User: The target is a DUF433 domain-containing protein from Cyanophyceae.

Target sequence: MQIQDYFNFLAPDDIRIKGSRIGIESVLYEYIYRAKTPEEIAEQFETITLEDVYATILYYIFNPLGFNQR

Starting binder: QLSREEEFVLLVSQLDPKTVEQYKKELADLYDKLDQPGLSKKEEKELRKQILNKMKEMVRWVEDEKSKNGFKFAHQ

Predicted starting complex, target first:
Amino acid sequence: MQIQDYFNFLAPDDIRIKGSRIGIESVLYEYIYRAKTPEEIAEQFETITLEDVYATILYYIFNPLGFNQR
Amino acid sequence: QLSREEEFVLLVSQLDPKTVEQYKKELADLYDKLDQPGLSKKEEKELRKQILNKMKEMVRWVEDEKSKNGFKFAHQ
Repeated sequence: MQIQDYFNFLAPDDIRIKGSRIGIESVLYEYIYRAKTPEEIAEQFETITLEDVYATILYYIFNPLGFNQR
Repeated sequence: QLSREEEFVLLVSQLDPKTVEQYKKELADLYDKLDQPGLSKKEEKELRKQILNKMKEMVRWVEDEKSKNGFKFAHQ
């Protein structure tokens, strides 16, 4: 299992969390622009887990240019 | 004039790549253990807990690096 296994890569600009319709951009917006903790974000989106939120943030940290290119 | 997103991207690009790779390796080792056949539900639950704790440690480290830079420039 790898960090990208948390996600469905539907298109370069459409990456969603498995088991949910939530796109990673929604999670990252809350983290970056609204400065919410991962715990607060997980409470806000009922179809995703705390692990999903942390995986999303870390995926972005590991692939910042790749995310922007998608 | 950087946006918050642009500031975060710049911060991430300045993280020590050796430390990032060490965290990646530690997380990958935990995922490899999770992929082993024959795990009990208890063992799987413990590994998932360890994975989440490692993820928290990594994100905390990134936030500490961001705070050190902000504290250094804003309060120096």

Expert: All structures and outcomes here are computational predictions, not measurements.

User: The first trial mutates the binder with L34H and L52F. What happens?

Expert: L34 grazes target M1, while L52, in helix 3, rests on target L50 and Y54. The variant underperforms the starting design in silico. H34 stays peripheral and F52 adds target E51, but binder Y31 loses its packing against target Y6. Neither mutation can be singled out.

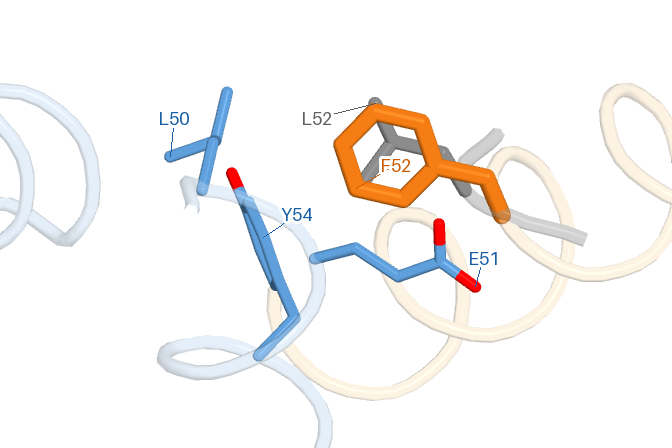
L52F beside target L50, E51 and Y54, with the old side chain gray, the new one orange and target residues blue. The close-ups each come from a single predicted structure, whose polar contacts are dashed; a bond that most other predictions lack is treated as absent in the text.

User: What about K24V, M55V and K56W?

Expert: K24 touches target F62, K56 touches target Y54, and M55 nestles among target Y6, E51, Y54, A55 and L58. Predicted affinity decreases sharply. No reliable pose emerges, though valine is plausibly too short to fill methionine's place.

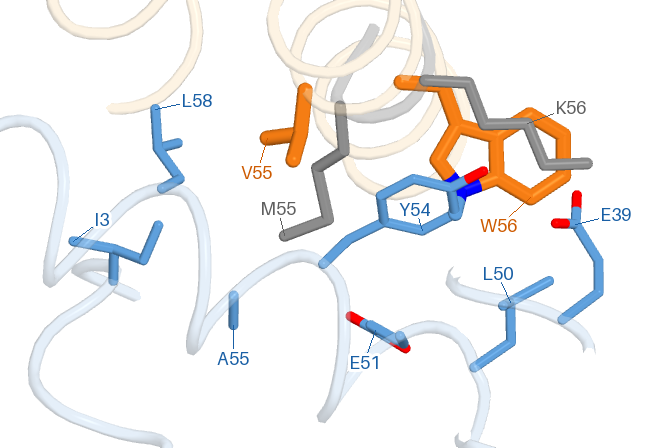
M55V and K56W near target E51, Y54, A55 and L58.

User: And L15M with M55P?

Expert: Loop residue L15 brushes target I61, and M55 fills that largely hydrophobic patch. This pair underperforms badly in silico. M15 remains marginal, while P55 keeps only target Y54 and L58. Proline probably both underfills the site and distorts helix 3.

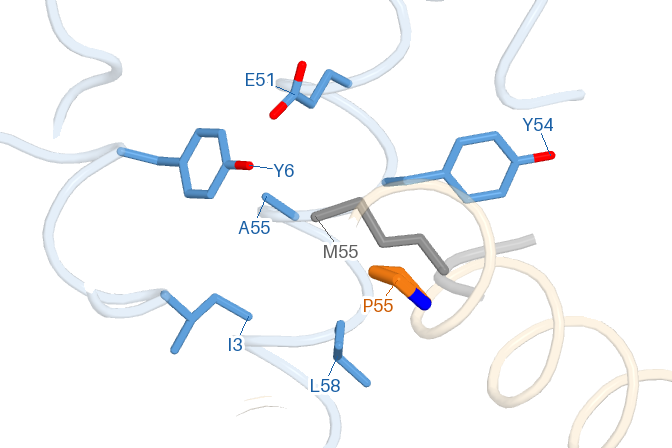
M55P with target Y6, E51, Y54, A55 and L58.

User: How do K24A and Y31L fare?

Expert: K24 lies against target F62. Binder Y31, in helix 2, contacts target M1, Q2 and Y6, hydrogen bonding to the last. Predicted affinity is essentially unchanged, so the starting sequence remains the working design. A24 still reaches F62, and L31 adds target I3 and a backbone hydrogen bond with M1, perhaps offsetting the lost hydroxyl.

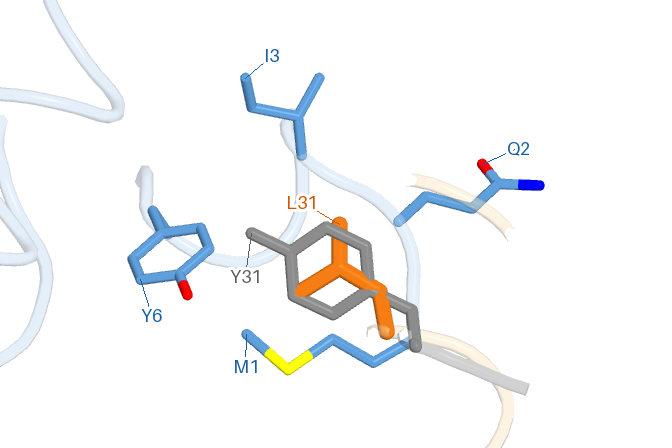
Y31L beside target M1, Q2, I3 and Y6.

User: What do F8L and L27Y do?

Expert: F8, in helix 1, sits against target I32, Y60 and I61, while L27 skims target I3. There is a large decrease in predicted affinity. Y27 now packs against I3, but L8 loses I61, suggesting that leucine cannot span this hydrophobic surface. The bulkier Y27 could also contribute.

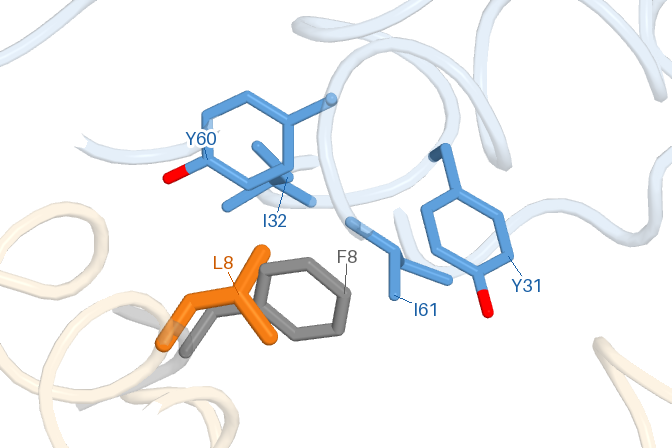
F8L among target Y31, I32, Y60 and I61.

User: Next, E5W with Y31V?

Expert: E5 touches target Y33, and binder Y31 covers target M1, Q2 and Y6. The combination underperforms in silico. W5 spreads over target L28, I32, Y33, Y60 and F67 and hydrogen bonds to Y60, but V31 loses Y6. Shrinking position 31 may outweigh those gains, or tryptophan may itself fit poorly.

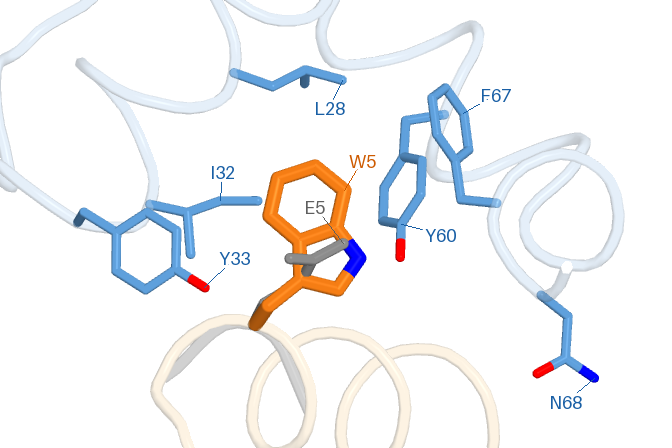
E5W near target L28, I32, Y33, Y60 and F67.

User: What comes of V9Q, V20A and Y31F?

Expert: V9 hardly reaches target Y60 and N68, V20 leans on target F62, and binder Y31 hydrogen bonds to target Y6. Predicted affinity increases, and this becomes the working design. Q9 hydrogen bonds to Y60 and packs against it and target P64. F31 covers target M1, Q2, I3 and Y6, while A20 largely releases F62. The added polar bond and hydrophobic coverage could both help.

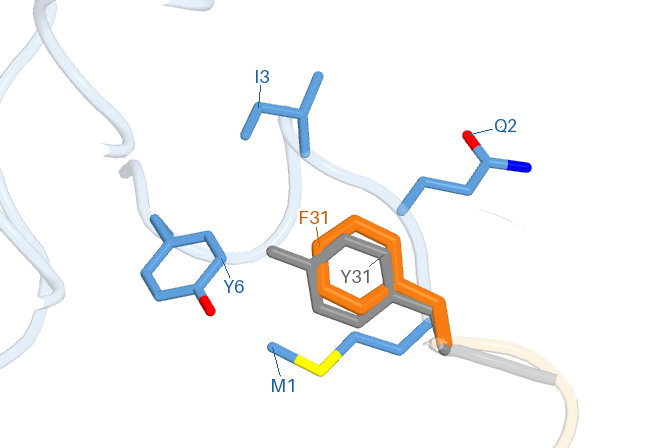
Y31F against target M1, Q2, I3 and Y6.

User: From there, what about L27K, F31Y and M55E?

Expert: L27 grazes target I3, F31 covers the target's N-terminus, and M55 contacts target Y6, Y54, A55 and L58. The variant greatly underperforms the working design in silico. Its pose is too uncertain to read, but placing glutamate in a hydrophobic site near target E51 is likely costly.

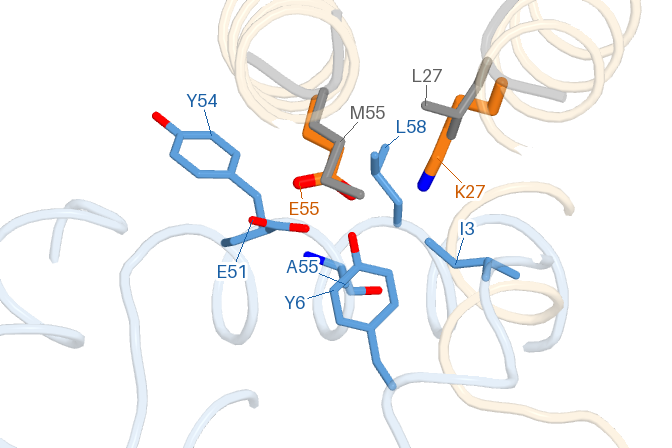
M55E and L27K, laid onto the earlier design's pose, near target I3, Y6, E51, Y54 and L58.

User: And Q9A, K18E and F31Y?

Expert: Q9 hydrogen bonds to target Y60, K18 has no lasting target contact, and F31 touches target M1, Q2, I3 and Y6. Here predicted affinity decreases. A9 and E18 make no stable contacts, and binder Y31 trades I3 for a hydrogen bond to Y6. Losing either the glutamine's bond or the I3 packing might explain it.

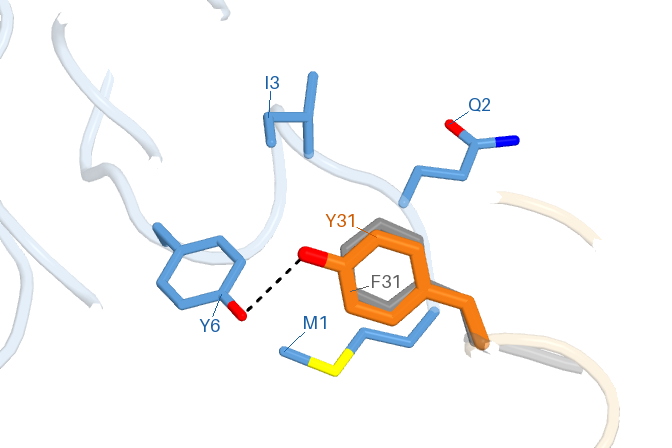
F31Y with target M1, Q2, I3 and Y6.

User: How about L27V and F73L?

Expert: L27 brushes target I3, and F73, in a loop, rests on target Y31. The variant performs about the same in silico and is not carried forward. Neither replacement holds a target contact, so both original contacts appear dispensable.

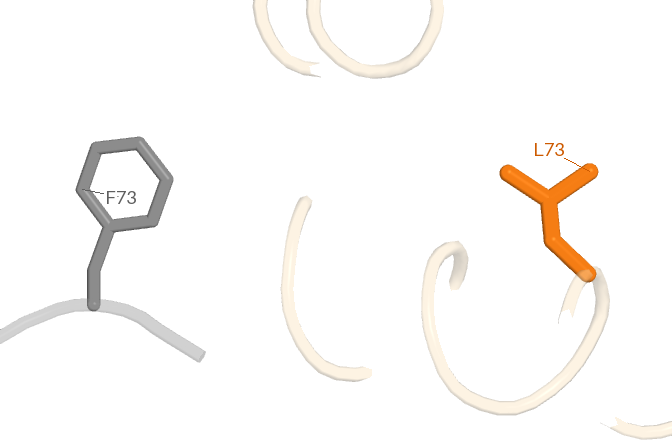
F73L, with the old binder laid onto the new pose and no target residue close enough to draw.

User: What happens with V12I and M58F?

Expert: V12, in helix 1, touches target I61, and M58, in helix 3, lies on target L58 and F62. The pair outperforms the working design in silico and replaces it. I12 extends to target Y60 and P64, while F58 keeps methionine's partners. Q9 gives up its packing but still hydrogen bonds. Larger nonpolar side chains probably fill this surface better, though their separate effects are unknown.

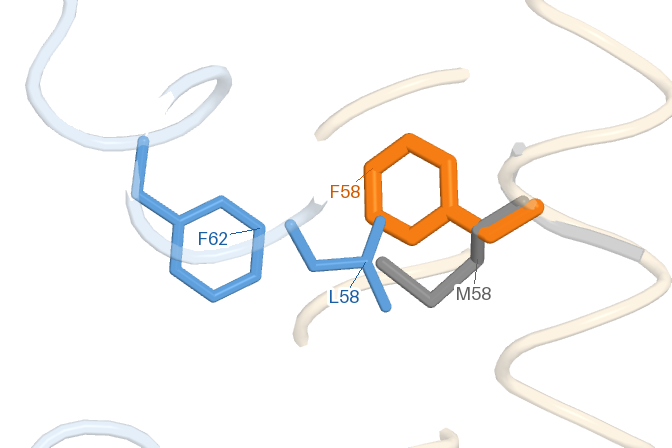
M58F against target L58 and F62.

User: What about S3V with F31Y?

Expert: Loop residue S3 only skims target Y33, while F31 contacts target M1, Q2, I3 and Y6. Predicted affinity decreases. V3 has no persistent contact, and binder Y31 bonds to Y6 but loses Q2 and I3. With position 3 so peripheral, this suggests that phenylalanine's packing is worth more than tyrosine's hydrogen bond.

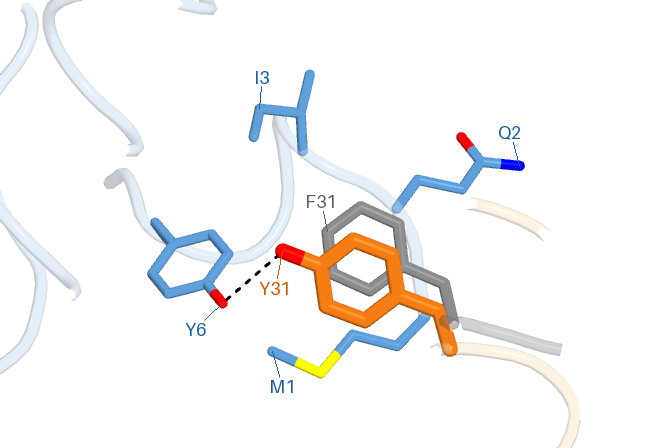
F31Y near target M1, Q2, I3 and Y6.

User: And Q9M, F31L and V59L?

Expert: Q9 hydrogen bonds to target Y60 and the backbone of target P64, F31 covers the target's N-terminus, and V59 touches target Y54 and L58. In silico, the trio underperforms. M9 only packs against target N68, L31 keeps phenylalanine's partners, and L59 exchanges L58 for target Y31 and I57. Since L31 was tolerated earlier, the lost glutamine bonds or the shift at 59 are likelier causes.

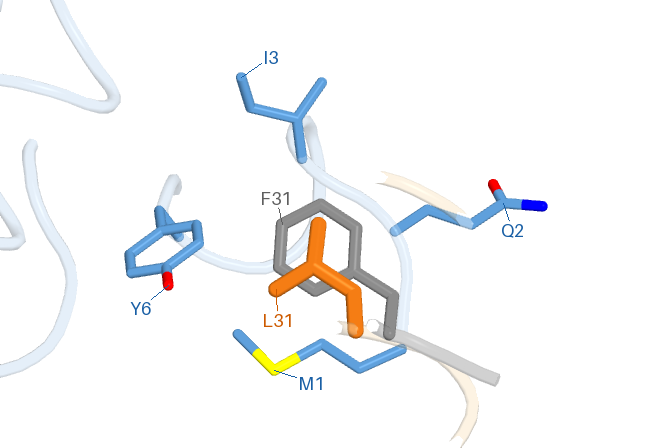
F31L beside target M1, Q2, I3 and Y6.

User: What do R4H, R48L and F73M change?

Expert: R4 lies on target I32 and Y33, R48 touches target M1 and forms a salt bridge with target E51, and F73 contacts target Y31 and I32. Predicted affinity holds roughly level, and the working design stays. H4 keeps both partners, L48 scarcely reaches E51, and M73 disengages. The salt bridge therefore seems to contribute little.

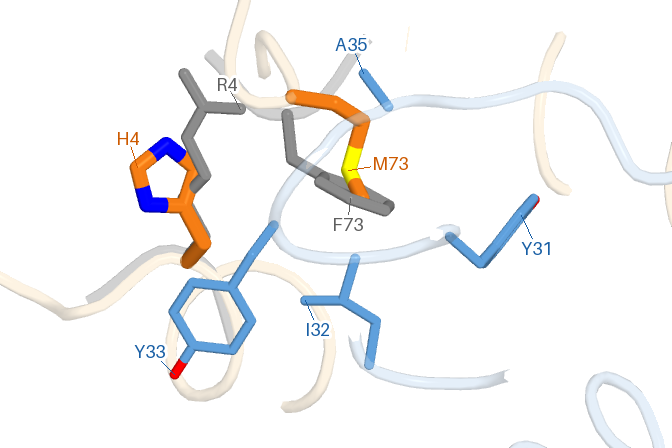
R4H and F73M near target Y31, I32, Y33 and A35.

User: How do Q9V and I12V fare?

Expert: Q9 makes its two hydrogen bonds, and I12 spans target Y60, I61 and P64. Restoring both starting valines decreases predicted affinity. V9 touches only P64 and V12 only I61, so helix 1 apparently benefits from longer side chains at one or both positions.

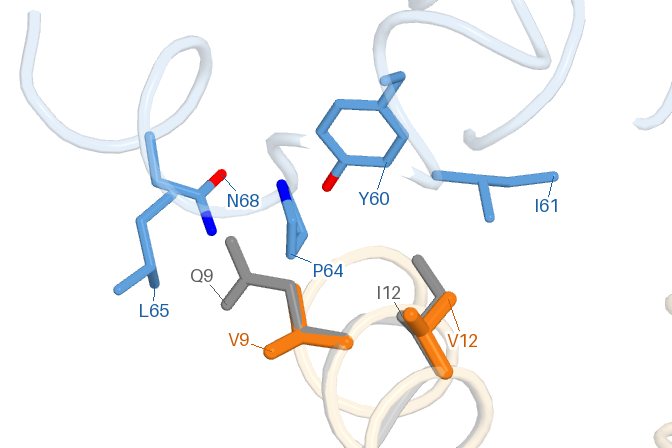
Q9V and I12V facing target Y60, I61 and P64.

User: And E5Q, Q9M and K56F?

Expert: E5 packs against target I32, Y33 and Y60 and hydrogen bonds to target Y60 and N68. Q9 bonds to target Y60 and P64, and K56 touches target Y54. The variant underperforms by a wide margin in silico. Q5 keeps the Y60 bond but loses the one to N68, M9 packs without hydrogen bonding, and F56 still meets Y54. Dismantling this polar network is a plausible cause, although K56F may share responsibility.

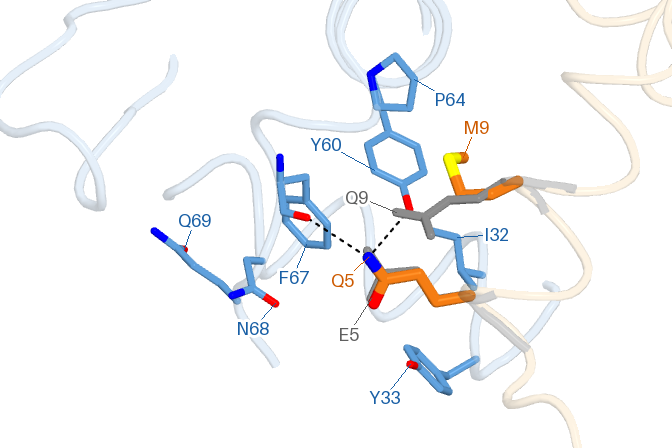
E5Q and Q9M near target Y33, Y60, P64, F67 and N68.

User: Which design is best overall, and what does this target want?

Expert: The design carrying V9Q, V12I, V20A, Y31F and M58F is best, with a confidently modelled interface and far higher predicted affinity than the start.

Final binder: QLSREEEFQLLISQLDPKTAEQYKKELADLFDKLDQPGLSKKEEKELRKQILNKMKEFVRWVEDEKSKNGFKFAHQ

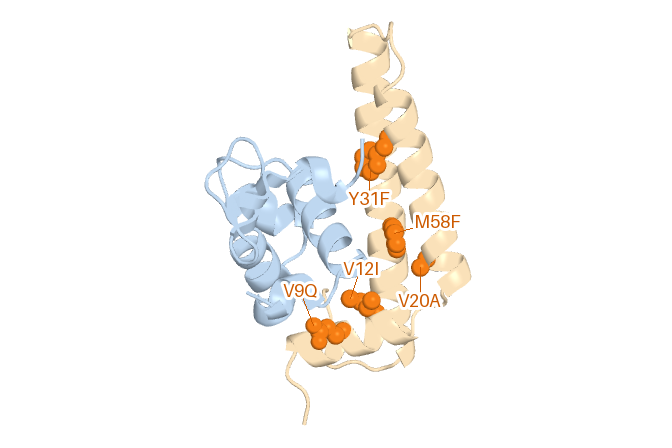
The final complex, with the target pale blue, the binder pale orange and side chains that differ from the start as orange spheres.

The predictions favor broad hydrophobic coverage from all three helices, though every trial combines mutations, so individual preferences are inferences. In helix 1, binder F8 and I12 cover target I32, Y60, I61 and P64, while E5 and Q9 supply hydrogen bonds around target Y60, P64 and N68. In helix 2, phenylalanine at 31 suits the target's N-terminus. In helix 3, the long, nonpolar M55 fits among target Y6, Y54, A55 and L58, and F58 covers target L58 and F62. Binder positions 4, 24, 48 and 73 appear more forgiving.

The predictions argue against short, charged or helix-breaking residues at 55, shrinking 8 or 12, nonpolar replacements for Q9, and trading the packing of F31 for tyrosine's hydrogen bond.